# Side-chain replacements in an antibody against ferrous iron transport protein A

A leucine on a loop of ferrous iron transport protein A, from Lachnospiraceae, is the most distinctive residue of the site studied here, with several heavy-chain side chains of an antibody Fv gathered around it. All structures and binding outcomes below are computational predictions, and none comes from an experiment.

Target sequence (possibly one domain of the protein): MDMTIPLSKTKEGSKSTVIKLCSKGVMRRRFQDIGITEGTRIECIKKSPLGDPCAYLIGGTLIAIRNDDAKDIIVKIGR

Starting Fv: VH: DVKLVESGGGLVKLGGSLKLSCAASGFTFSSYYMSWVRQTPEKRLELVAVINKDGSKTYYPDTVKGRFTISRDNAQNTLYLQMSSLKSEDTALYYCARGQRSSYLVAEYWGQGTTLTVSS VL: DVVMTQTPLSLPVSLGDQASISCRSSQSLFEILIGNDLHWYLQKPGQSPKLLIYKVSNRASGVPDRFSGSGSGTDFTLKISRVEAEDLGVYFCSQTSFLPPTFGGGTKLEIK

Here is the predicted structure of the unmutated complex.
């Protein structure tokens, strides 16, 4: 039984897989342009000292995403 | 009507301690990051401390780290700054600031400030 | 720390003139997906600072549309299309892309 949570709720060091992209409009297109789609693997690398934004490894690239935007990326933990 | 009122400033000797308070009203205090920003006699602005919504995470620049402690009481709608080991360069006007909801380091509202003077 | 350099230090203008204030950062403020976290504040004489522009070009609540911001990376500009007496004071740029957040040294807008 896989747990699904917003990407913003994942912990440092966790590896996850995108289940659903709930973003709309411009942000949805921007996520898709950088390779965030269903099945994309994302690792949470580092949270800033205040917990936002967080750095994620996506397709070999380190990308900072604010929690308010990352909450719309639904992932499952593991693997 | 967002309102931030700082208090507790005064004259303190080198190496002394002082606690500042900021009374907040007109908004849901616990929903916002809060910060202290100071303005030196030369009028330069410098972030002093930041605290998240529930007080679990804080940030300090190296200039004050280990000497200053930001805290909040969400039941009393009050922000605090405990200062110790005070130096002459800590002399400033200290502002309480409320962060923007999404851009939490952006000081959207500022109080009137309270003055700290550190004397030898 | 990221150093924010403002020019000019003092800007004398006549009422109704256009004013332009420059802010330069010691490193790029651009971050993919996040953008540039560059902001402007105005401190009128005897008052606390007030947020004017956030994230380069977004006017804060109640800020007239004669204020506009532009720029990216290391170079940013605040423009006032028609200066009014209420616009006088010291303008500060600020970056929040890096910790610690830092401020420019200020630009004093004053009437000739």

Residues are numbered sequentially along each chain. In the starting model, target Leu50 meets heavy-chain Tyr33, Val50, Lys57, Tyr59 and Tyr104. Light-chain CDR-L1 lies against a nonpolar patch formed by target Phe31 and Ile34, in a helix, and Ile63 and Ile65, in a strand. Target Arg66 sits on a nearby loop. Each round modifies the parent, meaning the best design so far, and is compared with it.

## Round 1

Two CDR-L1 replacements are made: light-chain Ile32 to Tyr and Leu33 to Trp. Ile32 only grazes target Ile34, Ile63 and Ala64. Leu33 rests against target Arg30 and the nonpolar patch, and its backbone hydrogen-bonds to Arg30.

The variant is far inferior by the score and is discarded. It cannot be placed reliably on the target. Two large rings may crowd the patch, although neither is tested alone.

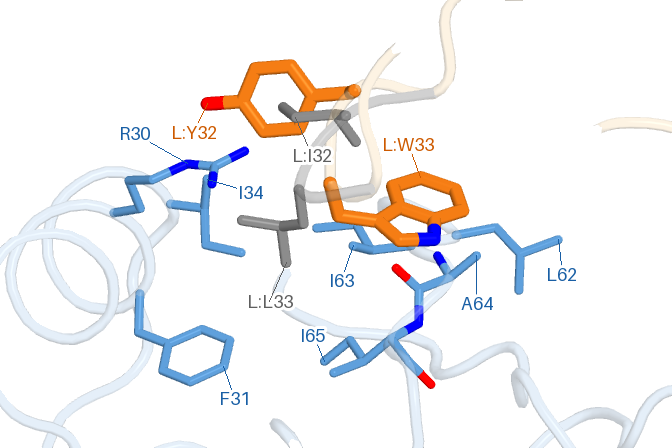
Light-chain Ile32 to Tyr and Leu33 to Trp, overlaid on the parent's pose near target Arg30, Phe31, Ile34 and Ile63, with old side chains gray, new ones orange and target residues blue. Throughout, dashed lines are the polar contacts of just the one model drawn; the text follows the consensus of the predictions, so the two can differ.

## Round 2

Heavy-chain Lys57 to Gln and Tyr59 to Glu, in CDR-H2, accompany light-chain Leu99 to Ile, in CDR-L3. Lys57 touches target Leu50 and Gly51, Tyr59 touches Leu50, and Leu99 touches Pro49.

By the score the result is inferior, so the parent stays. Gln57 hydrogen-bonds to the backbone of target Pro49 and Gly51, Glu59 lies against Pro49 and Leu50, and Ile99 shifts to Leu50. Putting a carboxylate in place of a ring beside nonpolar residues may cost more than the new bonds return.

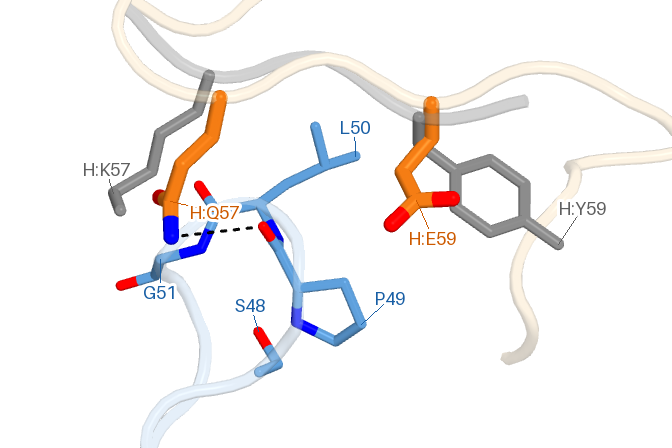
Heavy-chain Lys57 to Gln and Tyr59 to Glu, with target Pro49, Leu50 and Gly51.

## Round 3

This round combines heavy-chain Thr58 to Lys and Glu108 to Asp with light-chain Ile34 to Ala. Thr58 brushes target Pro49 and Leu50, Glu108 has no lasting contact, and light-chain Ile34 fits against target Pro53, Ala64 and Arg66.

The score places the combination far below the parent, and it is dropped. No dependable complex emerges. Alanine removes most of a well-packed side chain, which makes it the likeliest cause, though unproven.

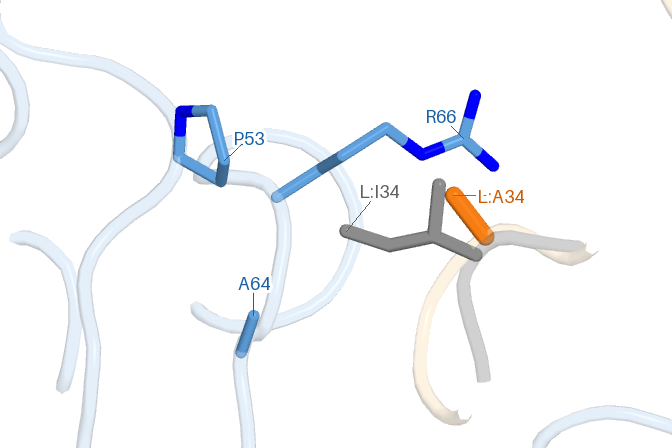
Light-chain Ile34 to Ala on the parent's pose, with target Pro53, Ala64 and Arg66.

## Round 4

The only replacement is light-chain Lys55 to Tyr, in CDR-L2. The lysine holds its positive charge close to that of target Arg66.

This design proves far inferior by the score and is not kept. Its binding mode is unresolved. Tyrosine removes the like charge, but its rigid ring may be too bulky for the space beside the arginine.

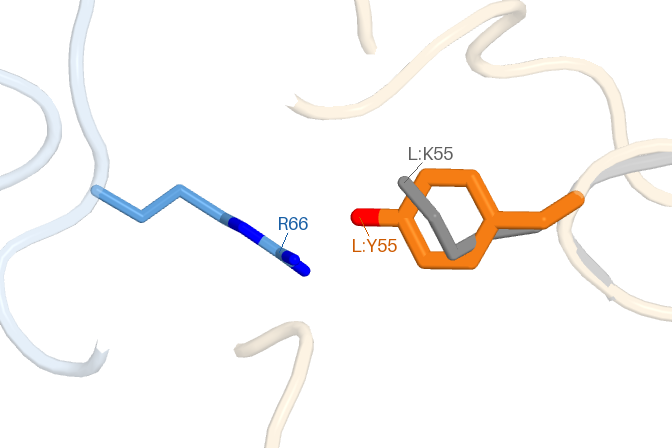
Light-chain Lys55 to Tyr on the parent's pose, beside target Arg66.

## Round 5

Heavy-chain Tyr59 to Ile joins light-chain Glu31 to Met and Leu33 to Trp. Tyr59 contacts target Leu50, Glu31 contacts Ala64, and Leu33 occupies the nonpolar patch.

Judged by the score, the variant is greatly inferior, and the parent stands. The model finds no convincing placement. Tryptophan at light-chain position 33 is shared with round 1, which casts suspicion on its size without clearing the other replacements.

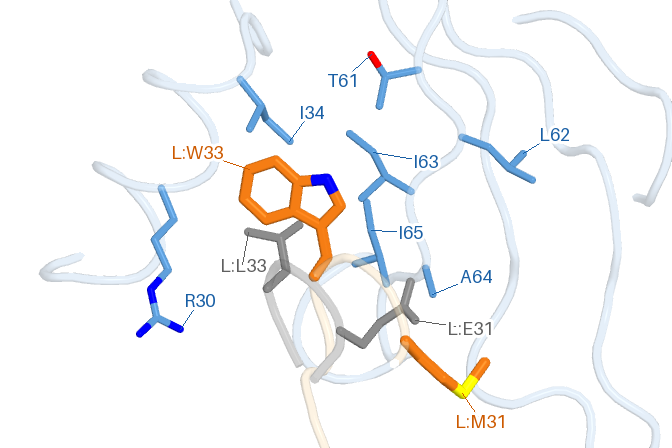
Light-chain Leu33 to Trp and Glu31 to Met, with target Arg30, Ile34, Ile63 and Ala64.

## Round 6

Heavy-chain Tyr33 to Trp is tested alone. This CDR-H1 tyrosine lies against target Leu50 and hydrogen-bonds to its backbone.

A far inferior score follows, and the replacement is abandoned. The variant has no trustworthy pose. Tryptophan lacks the hydroxyl and has a wider ring, so it probably cannot reproduce both the bond and the close fit.

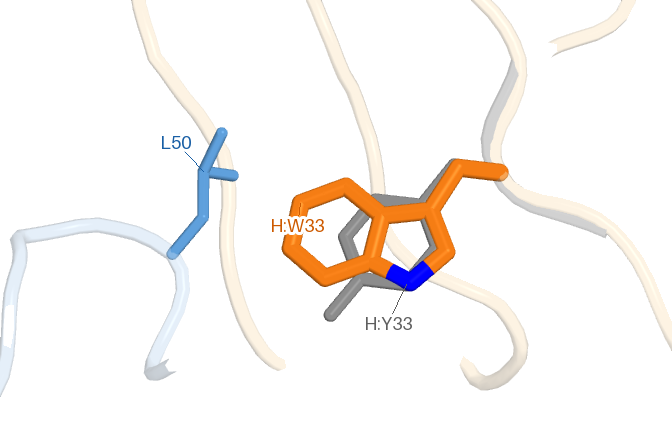
Heavy-chain Tyr33 to Trp on the parent's pose, next to target Leu50.

## Round 7

Heavy-chain Ser102 to Arg, in CDR-H3, is paired with light-chain Leu33 to Ile. The serine makes no stable contact, while the leucine meets target Arg30 and the nonpolar patch.

The pair is superior by the score and becomes the parent. Arg102 forms salt bridges with target Asp68 and Asp69, though it also approaches Lys71. Ile33 loses the backbone bond to Arg30 but keeps the packing and adds target Met27. Light-chain Ile32 settles against target Ile34 and Ile63, while light-chain Glu31 eases away from Ala64. Charge pairing and better nonpolar fit are both plausible, and their shares cannot be separated.

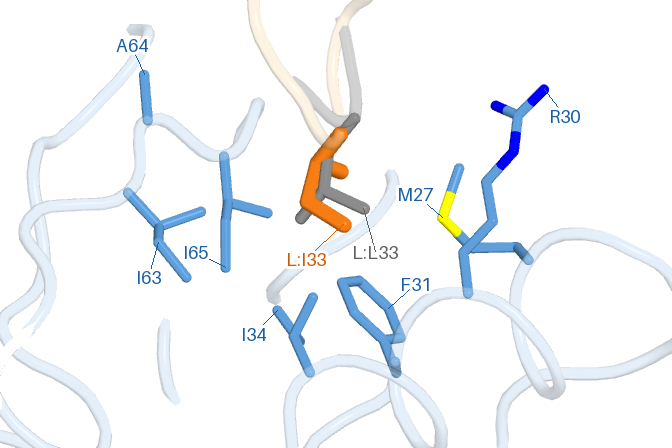
Light-chain Leu33 to Ile, with target Met27, Arg30, Phe31, Ile34, Ile63 and Ile65.

## Round 8

The replacements are heavy-chain Tyr104 to Ser and light-chain Ile33 to Phe. In this parent, Tyr104 leans on target Asp52 and Ile33 covers the patch from Met27 to Ile65.

The variant comes out inferior by the score and is set aside. Ser104 makes no persistent contact, Phe33 misses target Ile65, and heavy-chain Arg102 loses its salt bridge to Asp69. Serine is probably too short to reach Asp52, and the phenyl ring may shift the interface.

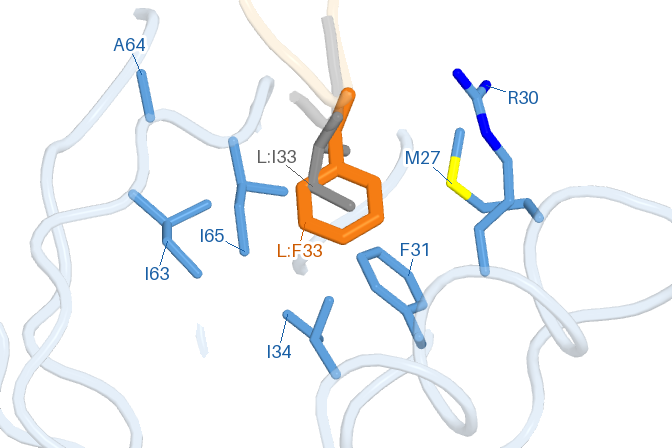
Light-chain Ile33 to Phe, with target Met27, Phe31, Ile34, Ile63 and Ile65.

## Round 9

Heavy-chain Ser103 to Asp changes a CDR-H3 residue that has no regular contact with the target.

The score is essentially unchanged, and the parent is retained. Asp103 does form a salt bridge with target Arg66. That arginine already pairs with light-chain Asp37, so a further carboxylate may gain little more than it pays to shed water.

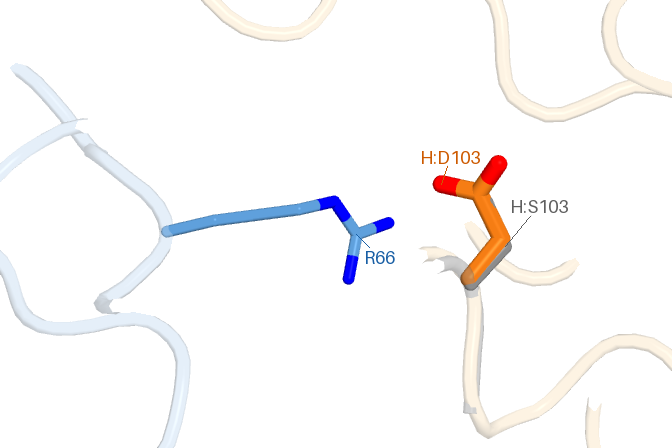
Heavy-chain Ser103 to Asp, with target Arg66.

## Round 10

Heavy-chain Tyr104 to Ile and Leu105 to Tyr are made together with light-chain Ile32 to Leu. Tyr104 touches target Asp52, Leu105 skims Leu50, and Ile32 contacts target Ile34 and Ile63.

This set is inferior by the score and goes no further. Ile104 reaches target Leu50 as well as Asp52, Tyr105 lies against Leu50, and Leu32 keeps the old contacts. The added packing does not explain the decline, though a purely nonpolar neighbor may suit Asp52 poorly.

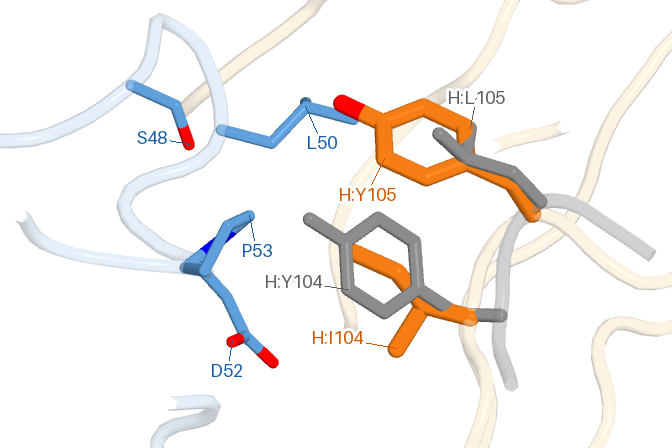
Heavy-chain Tyr104 to Ile and Leu105 to Tyr, with target Leu50, Asp52 and Pro53.

## Round 11

Light-chain Ile34 to Leu moves a branch point in the side chain that touches target Pro53, Ala64 and Arg66.

By the score, leucine is inferior, and isoleucine stays. Leu34 keeps Ala64 and Arg66 but loses Pro53. Because the two residues match in size and closely in hydrophobicity, shape appears to matter here.

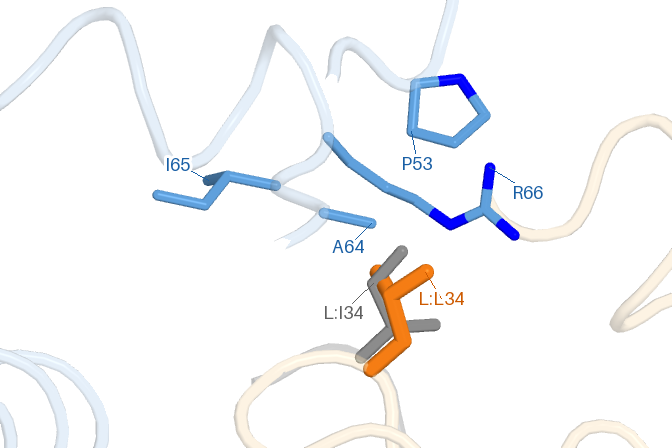
Light-chain Ile34 to Leu, with target Pro53, Ala64 and Arg66.

## Round 12

Light-chain Ile33 to Ser alters the residue that contacts target Met27, Arg30, Phe31, Ile34, Ile63 and Ile65.

The variant is inferior by a wide margin in the score and is rejected. The prediction no longer settles on a complex. A small polar side chain presumably leaves the patch unfilled, marking this position as a likely anchor.

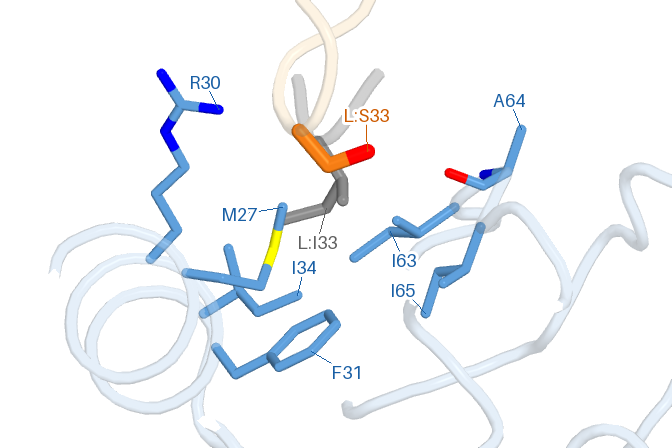
Light-chain Ile33 to Ser on the parent's pose, with target Met27, Phe31, Ile34 and Ile63.

## Round 13

Heavy-chain Lys57 to Leu comes with light-chain Ile33 to Trp. The lysine runs along target Leu50 and Gly51, and the isoleucine fills the nonpolar patch.

The score rates the pair far inferior, leaving the parent in place. The pose is again uncertain, as in rounds 1 and 5. Tryptophan is probably too large for the patch, although other replacements accompany it in each case.

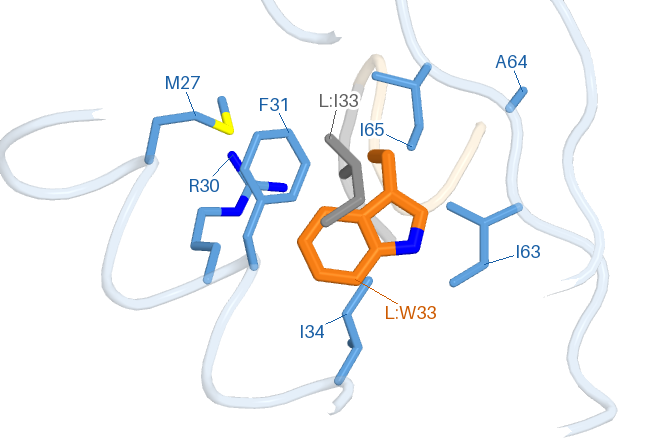
Light-chain Ile33 to Trp, with target Met27, Arg30, Phe31, Ile34 and Ile63.

## Round 14

Heavy-chain Tyr104 to Asn is combined with light-chain Ile34 to Ser. The former residue contacts target Asp52, and the latter Pro53, Ala64 and Arg66.

Together they are much inferior by the score, and neither is kept. No credible binding mode results. Both replacements shrink side chains facing the adjacent Asp52 and Pro53, and the lost packing is a plausible cause, as with alanine in round 3.

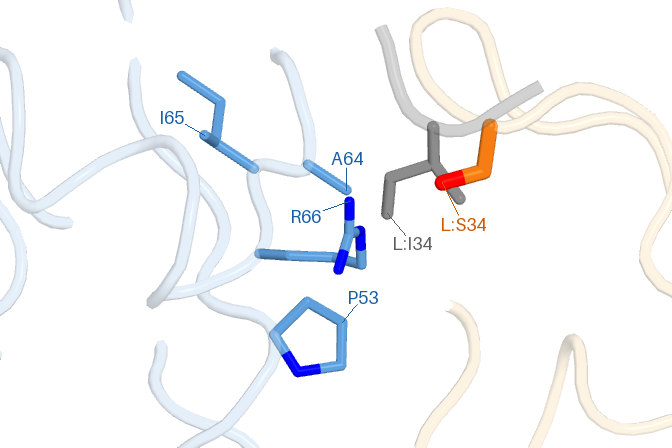
Light-chain Ile34 to Ser, with target Pro53, Ala64 and Arg66.

## Round 15

Light-chain Glu31 to Gln removes the charge from a residue now in only marginal contact with target Ala64.

The score shows no real difference, so the parent continues. Gln31 remains just as peripheral, and light-chain Ile32 loses its contact with target Ile34. The charge here seems to matter little.

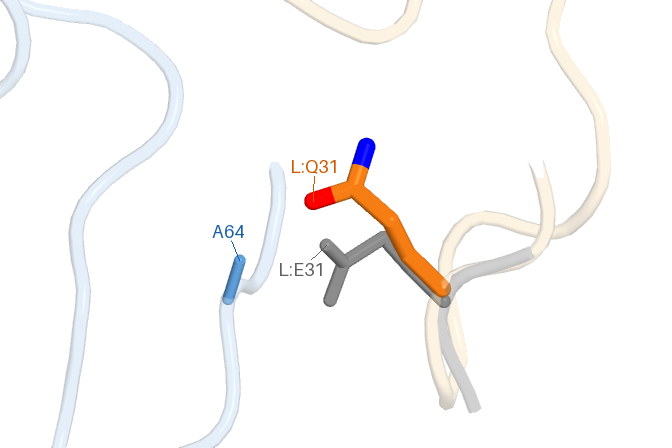
Light-chain Glu31 to Gln, with target Ala64.

## Round 16

Heavy-chain Arg101 to Asn and light-chain Asp37 to Asn each remove a charge. Arg101 does not consistently touch the target, whereas Asp37 forms a salt bridge with target Arg66.

The outcome is far inferior by the score, and both are discarded. Asn101 still lacks a stable contact, and Asn37 only grazes Arg66. Loss of the salt bridge is the simplest explanation, but an indirect effect on CDR-H3 remains possible.

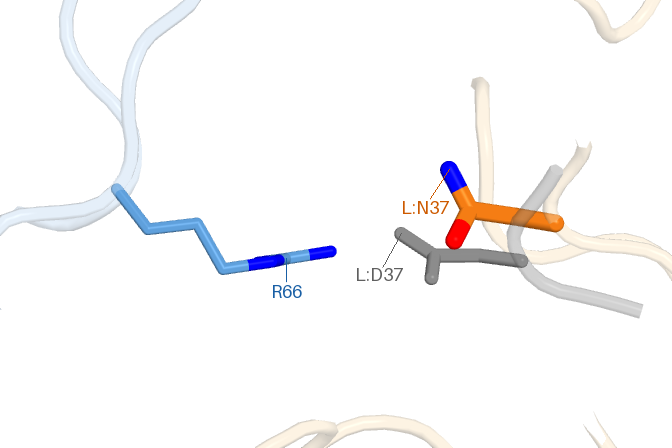
Light-chain Asp37 to Asn, with target Arg66.

## Round 17

Heavy-chain Arg101 to Lys and Tyr104 to His are introduced with light-chain Glu31 to Gln. Arg101 has no sustained contact, Tyr104 rests on target Asp52, and Glu31 brushes Ala64.

By the score this variant is superior, and all its replacements pass into the new parent. His104 both touches and hydrogen-bonds to target Asp52, while Lys101 and Gln31 make no lasting contact. Light-chain Ile32 and Ile33 lose target Ile34 and Ile65, respectively. A compact ring that can donate to the carboxylate is the likely benefit, since Gln31 alone is neutral, although Lys101 may also contribute.

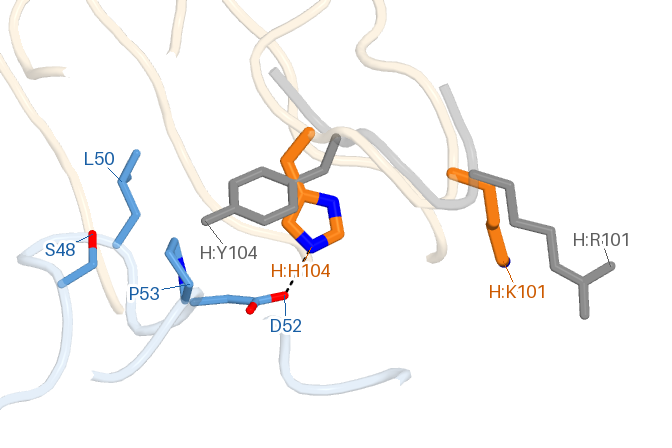
Heavy-chain Tyr104 to His and Arg101 to Lys, with target Leu50, Asp52 and Pro53.

## Round 18

Light-chain Lys55 to Gln changes the positive residue that sits close to target Arg66.

Glutamine is superior by the score and is carried forward. Gln55 only lightly contacts Arg66. Elsewhere, heavy-chain Lys57 meets target Gly51, Leu105 meets Leu50, and Arg102 is no longer near target Lys71. Glutamine probably relieves the repulsion without the bulk of the tyrosine in round 4.

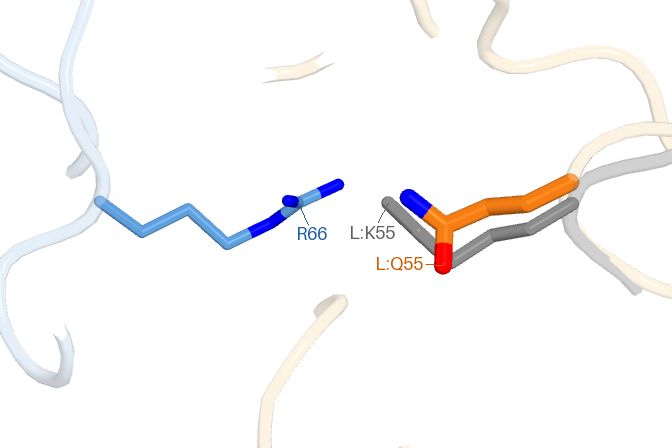
Light-chain Lys55 to Gln, with target Arg66.

## The resulting design and what the target favors

The round 18 design is the best overall, far superior to the start by the score, and its interface is predicted with confidence. It carries heavy-chain Lys101, Arg102 and His104 and light-chain Gln31, Ile33 and Gln55.

Final Fv: VH: DVKLVESGGGLVKLGGSLKLSCAASGFTFSSYYMSWVRQTPEKRLELVAVINKDGSKTYYPDTVKGRFTISRDNAQNTLYLQMSSLKSEDTALYYCARGQKRSHLVAEYWGQGTTLTVSS VL: DVVMTQTPLSLPVSLGDQASISCRSSQSLFQIIIGNDLHWYLQKPGQSPKLLIYQVSNRASGVPDRFSGSGSGTDFTLKISRVEAEDLGVYFCSQTSFLPPTFGGGTKLEIK

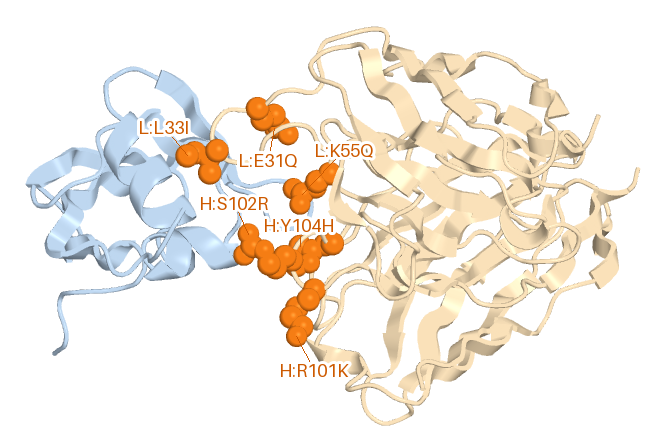
The final complex, with the target pale blue, the binder pale orange and side chains that differ from the start as orange spheres.

The predictions favor a medium aliphatic side chain at light-chain position 33, against target Met27, Arg30, Phe31, Ile34 and Ile63, and isoleucine at light-chain position 34, against Pro53, Ala64 and Arg66. Around target Leu50 they favor keeping heavy-chain Tyr33, with its backbone hydrogen bond, and the supporting Val50, Lys57, Tyr59 and Leu105.

Among the polar contacts, the best models pair target Arg66 with light-chain Asp37 and a hydrogen bond from heavy-chain Ser103, and place a neutral, flexible residue at light-chain position 55. Target Asp52 is met by heavy-chain His104, and Asp68 and Asp69 by heavy-chain Arg102, although these last choices are only tested alongside other replacements.

The predictions disfavor tryptophan at position 33 of either chain, tyrosine at light-chain position 55, small residues at light-chain positions 33 and 34, and probably loss of the light-chain Asp37 charge. Extra hydrogen bonds or salt bridges do not by themselves ensure better predicted binding.